Mutating an antibody Fv against a Clostridium helix-turn-helix protein

The target was a helix-turn-helix domain protein from Clostridium.

Target sequence: MEVYERLKDLRKNVLKLNQEEFSKNIGLSRSNIANIEVGRINLTDRVISDICKEFNVNENWLRTGDGDMFNASFKSDDSFIKNVFTVLEQLSNEEWALLKKIVDKLK

Starting Fv, numbered sequentially along each chain: VH: EVQLVESGAEVKKPGSSVKVSCKASGYTFTSNDIHWVRQAPGQGLEWMGGIDLEMGETYYAQKFQGRVTITADESTSTAYMELSSLRSEDTAVYYCARIDDDKPFAMGVWGQGTTVTVSS VL: QSALTQPASVSGSLGQSVTISCTGTSSDVENLYFVSWYQQHPGKAPNLMIYEDDRASGVSNRFSGSKSGNTASLTISGLQAEDEADYYCSSEIRVNVLVFGGGTKLTVL

All structures and outcomes described here were computed, and none was measured.

The first step, light Y33Q/F34Q, was strongly disfavored by the calculation. In the starting baseline, light Y33 of CDR-L1 lay against target V38 and R40, while light F34 covered target A34, N35 and V38. The variant had no reliable pose, perhaps because flexible, polar glutamines were poor substitutes for rings on this partly nonpolar patch.

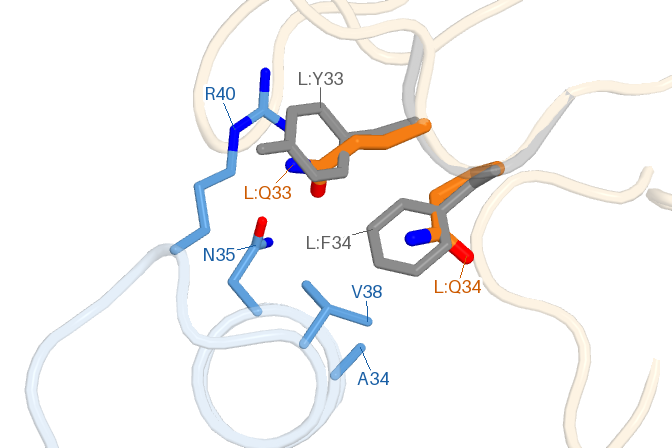
Light Y33Q/F34Q overlaid on the baseline pose near target A34, N35, V38 and R40, with old side chains gray, new ones orange and target residues blue. Each close-up shows one of several predicted models, with close polar atoms joined by dashes; the text counts only contacts that most of the models share.

Heavy D100R/P104L, in CDR-H3, was disfavored. The backbone of heavy D100 had hydrogen-bonded to target R30, and heavy P104 had rested against target Q19 and A34. The variant could not be placed confidently. Either a positive charge near target R30 or the loss of proline's rigidity may have unsettled the loop.

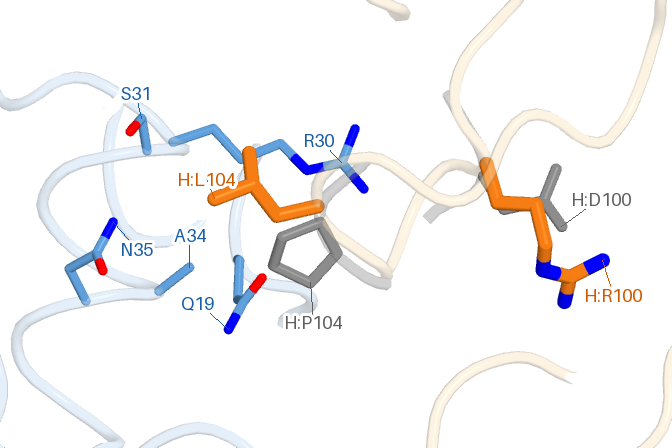
Heavy D100R/P104L with target Q19, R30 and A34.

The calculation strongly disfavored heavy D102F/light F34Y. Heavy D102 had formed a salt bridge with target R11, packed against target N18 and Q19, and hydrogen-bonded to the latter's backbone. Phenylalanine could supply neither polar interaction, but the pose was uncertain and the tyrosine may also have contributed.

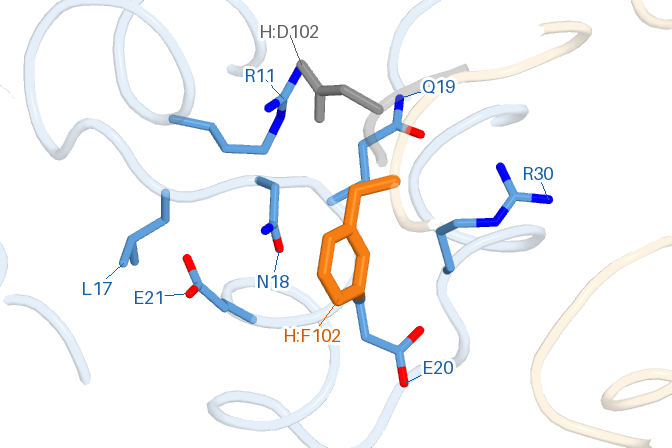
Heavy D102F with target R11, N18 and Q19.

Next came heavy E54D/light V95W, which was heavily disfavored. Heavy E54 in CDR-H2 had paired with the charge of target K24, and light V95 in CDR-L3 had nestled against target N35, R40 and I41. No dependable pose emerged; tryptophan may have been too bulky for that site.

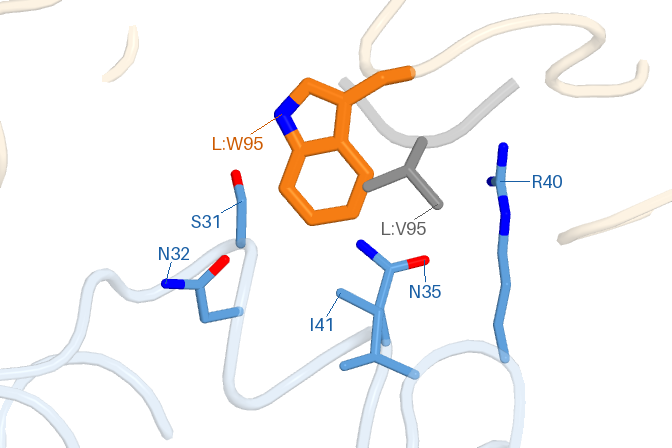
Light V95W with target N35, R40 and I41.

Light Y33R/F34R was disfavored by a wide margin and left the pose unresolved. It removed the rings covering target A34, N35 and V38 and introduced positive charges that target R40 might repel.

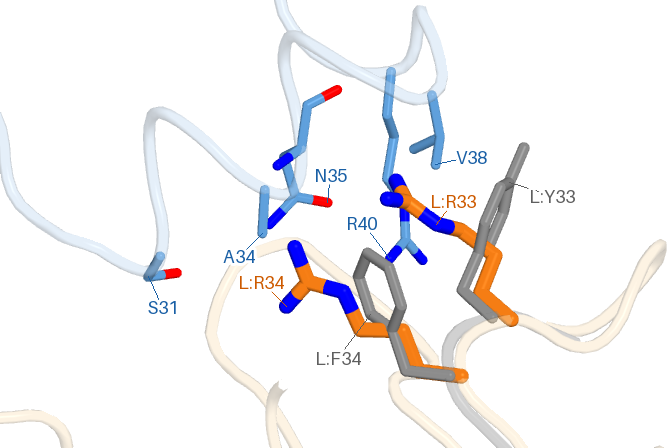
Light Y33R/F34R overlaid on the baseline pose near target A34, N35, V38 and R40.

Heavy E54G/light V95I was favored by the calculation and became the baseline. The glycine gave up the salt bridge to target K24 and made a backbone hydrogen bond to target E20. Isoleucine kept valine's contacts with target N35, R40 and I41, possibly filling the space better with its extra carbon. Either mutation could have supplied the gain.

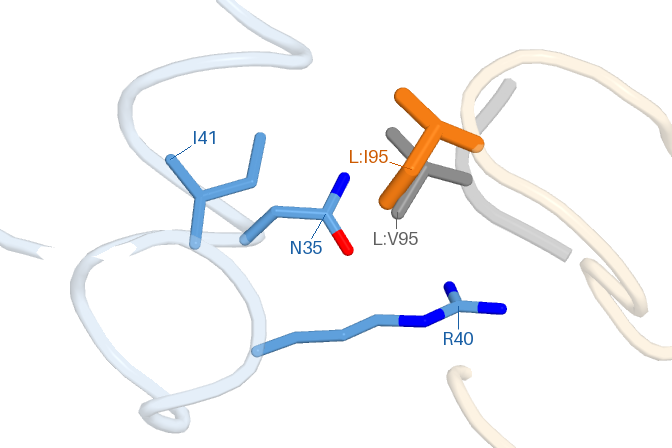
Light V95I with target N35, R40 and I41.

In CDR-H1, heavy S31N/D33Y was strongly disfavored. The asparagine packed more closely on target E20, while the tyrosine removed a like charge near that residue but only grazed target S31. Elsewhere, heavy D52 lost its hydrogen bond to the target R30 backbone, and heavy M55 and D102 lost packing on target G27 and Q19, respectively. These losses apparently outweighed any local benefit.

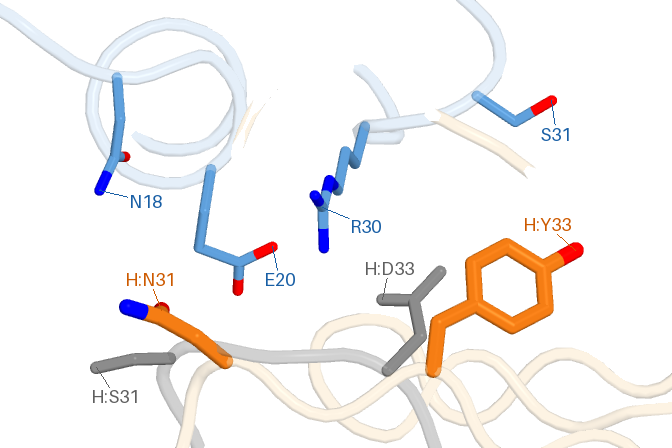
Heavy S31N/D33Y with target E20, R30 and S31.

Heavy D52N/light R94Q was favored, and both mutations were carried forward. Heavy D52 in CDR-H2 had contacted target S29 and the R30 backbone, but sat near the like charge of target E20. Neutral asparagine hydrogen-bonded to that glutamate instead, a plausible benefit even though heavy M55 and P104 lost some packing. Light position 94 only brushed target R40 before and after, though its contribution could not be excluded.

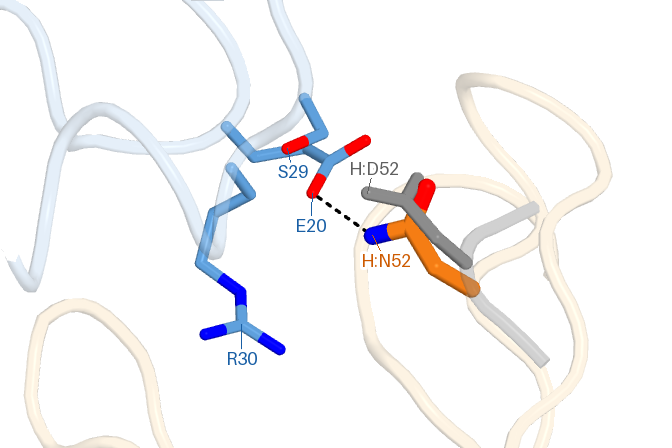
Heavy D52N with target E20, S29 and R30.

Light F34Y/I95P proved strongly disfavored, with no trustworthy pose. The added hydroxyl may have fitted poorly against target A34, N35 and V38, or proline may have distorted the loop where isoleucine had met target N35, R40 and I41.

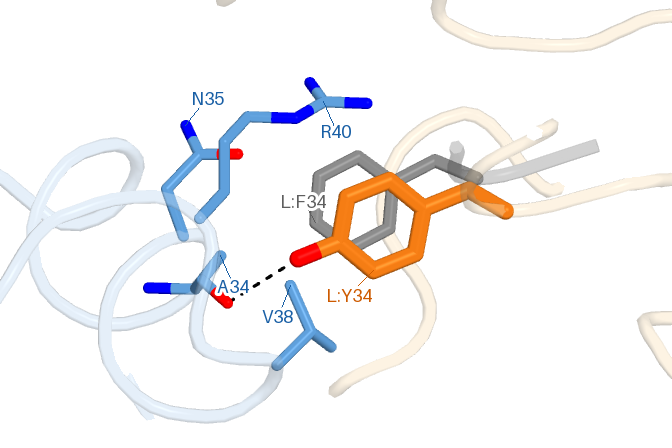
Light F34Y with target A34, N35 and V38.

With light E92Q/N96G in CDR-L3, the design was heavily disfavored. Light E92 had made a salt bridge to target R40, and light N96 a hydrogen bond to target S31. Removing the charge of one and the side chain of the other could explain why no convincing pose remained.

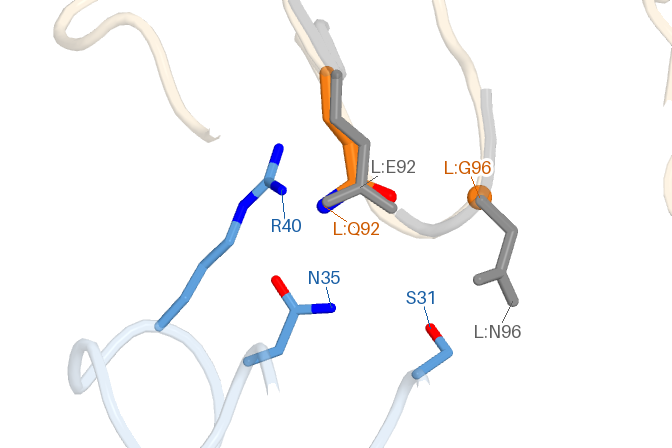
Light E92Q/N96G overlaid on the baseline pose near target S31, N35 and R40.

Heavy Y59F/P104L was disfavored by the calculation. Heavy position 59 in CDR-H2 lost its faint contact with target R30, while leucine packed on target S31 and A34, in a region where proline had made only glancing contacts. The heavy D100 backbone gained a hydrogen bond to target R30, but the baseline's salt bridge between heavy D33 and that arginine disappeared, perhaps the greater cost.

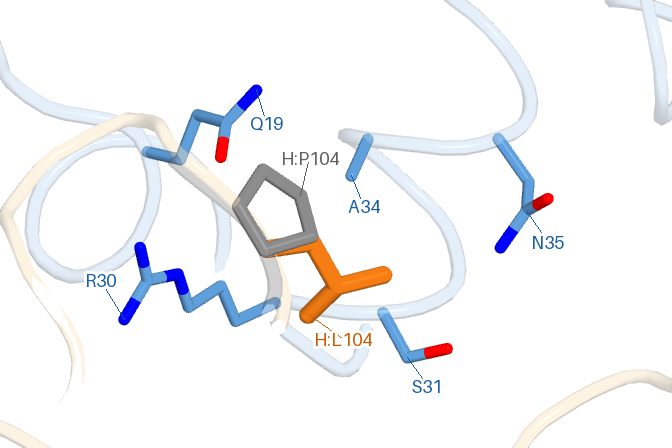
Heavy P104L with target R30, S31 and A34.

The next step, heavy Y59L/D102Q, was disfavored too. The leucine made no lasting contact, and the glutamine merely skimmed target N18 and R30, giving up aspartate's bonds to target R11 and Q19. Heavy D33 also lost its salt bridge. New CDR-H3 contacts with target R30 and A34 did not compensate, suggesting that the charged pairs mattered more.

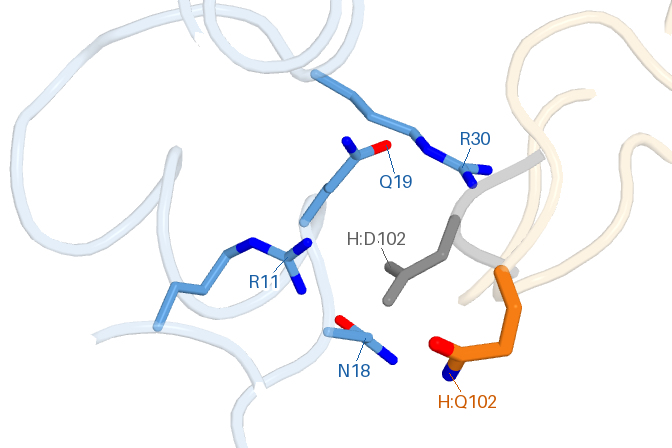
Heavy D102Q with target R11, N18, Q19 and R30.

Light Q94R/I95V, which restored two starting residues, was disfavored. Light position 94 stayed marginal to target R40, whereas valine scarcely reached the target N35, R40 and I41 surface that isoleucine had covered. This supported a role for the extra carbon without isolating it.

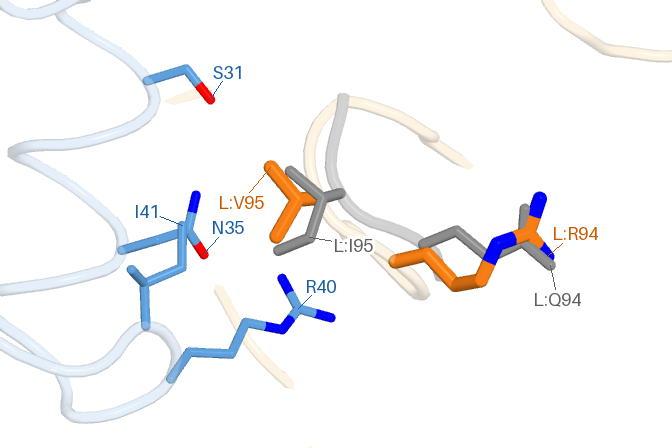
Light Q94R/I95V with target N35, R40 and I41.

Heavy N52E/P104L was strongly disfavored. Glutamate contacted target S29 and R30 but replaced the hydrogen bond to target E20 with a nearby like charge. Leucine again packed on target S31 and A34. Since the other steps containing heavy P104L had cost less, repulsion probably added to the loss.

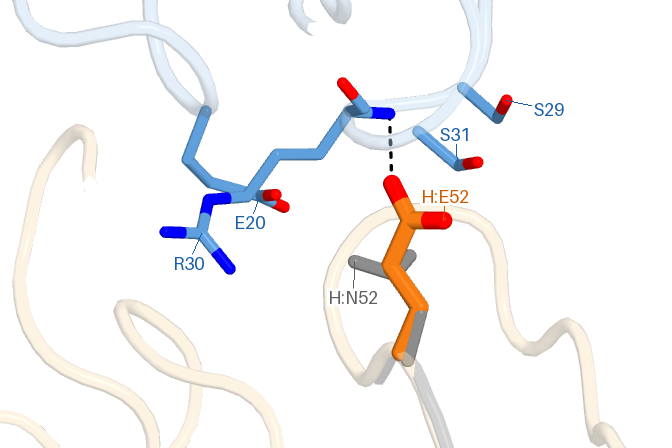
Heavy N52E with target E20, S29 and R30.

Light Y33H/F34Q came out heavily disfavored and could not be positioned reliably. A smaller, polar ring and an amide presumably failed to reproduce the aromatic packing around target V38.

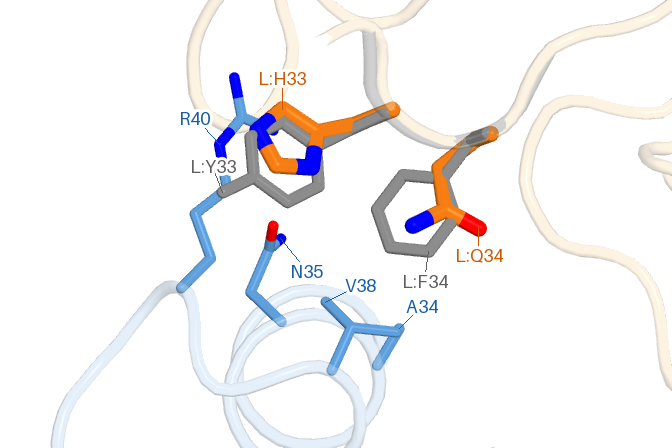
Light Y33H/F34Q overlaid on the baseline pose near target A34, N35, V38 and R40.

Heavy D33G/light Y33W was disfavored by a large margin. Tryptophan preserved the packing on target V38 and R40, but glycine removed the salt bridge to target R30. Heavy N52 lost its bond to target E20, and heavy D102 its packing on target N18 and Q19. New hydrogen bonds from the heavy backbone to target N18 and E20 were apparently insufficient replacements.

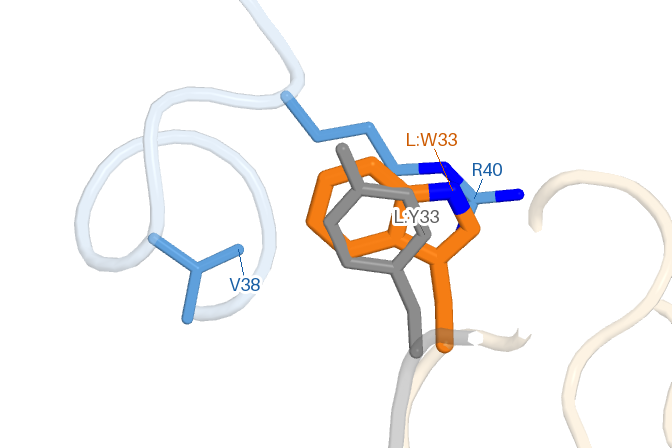
Light Y33W with target V38 and R40.

Heavy M55L/light E92D was disfavored. Leucine packed on target S29, whereas methionine had only grazed target L28, and aspartate kept both the salt bridge and the backbone hydrogen bond to target R40. The contacts did not explain this result.

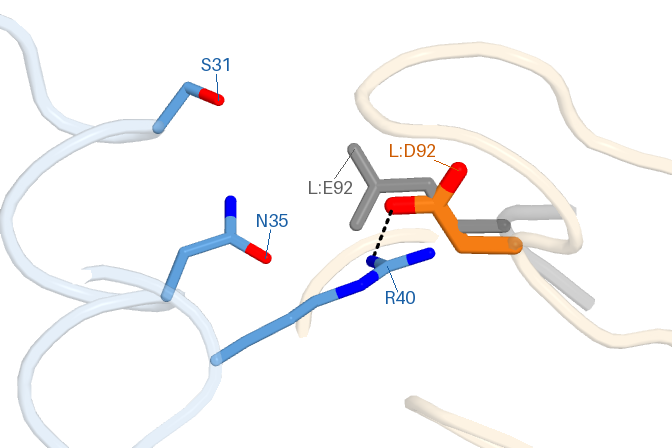
Light E92D with target S31, N35 and R40.

Heavy M55F/light F34P was strongly disfavored by the calculation, and its pose was uncertain. Heavy M55 had been peripheral, so losing the light F34 ring from target A34, N35 and V38 seemed the likelier cause, though the new phenylalanine may also have interfered.

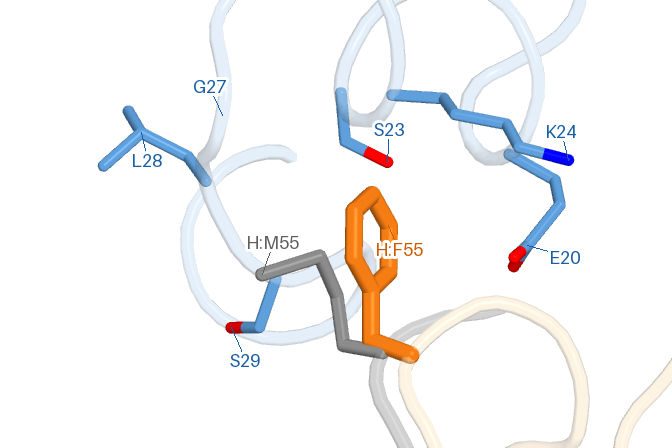
Heavy M55F overlaid on the baseline pose near target G27, L28 and S29.

The best design combined heavy D52N/E54G with light R94Q/V95I. It was strongly favored over the start, and its interface was predicted with moderate confidence.

Final sequences: VH: EVQLVESGAEVKKPGSSVKVSCKASGYTFTSNDIHWVRQAPGQGLEWMGGINLGMGETYYAQKFQGRVTITADESTSTAYMELSSLRSEDTAVYYCARIDDDKPFAMGVWGQGTTVTVSS VL: QSALTQPASVSGSLGQSVTISCTGTSSDVENLYFVSWYQQHPGKAPNLMIYEDDRASGVSNRFSGSKSGNTASLTISGLQAEDEADYYCSSEIQINVLVFGGGTKLTVL

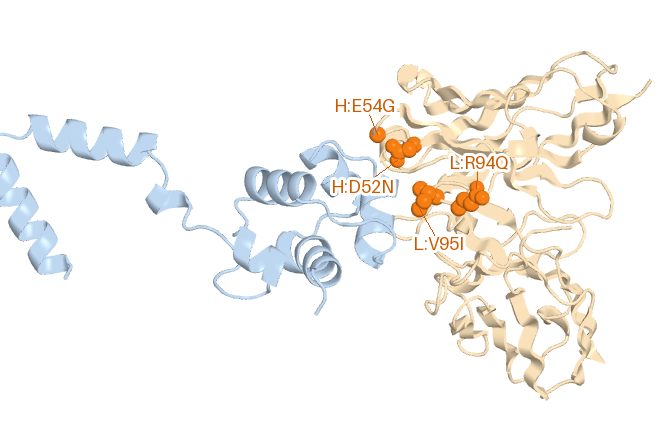
The final complex, with the target pale blue, the binder pale orange and side chains that differ from the start as orange spheres.

For this target, the predictions favored acidic side chains facing its arginines: heavy D102 at target R11, heavy D33 at target R30 and light E92 at target R40. They also favored neutral hydrogen-bonding partners, heavy N52 for target E20 and light N96 for target S31. The preferred packing came from aromatic light Y33 and F34 around target V38, and from the branched, medium-sized light I95 against target N35, R40 and I41.

Because every step changed two residues, each preference at a single position remained an inference. Within that limit, the predictions argued against removing those salt bridges or rings, placing an acid at heavy 52, replacing heavy P104 with leucine, or putting tryptophan or proline at light 95.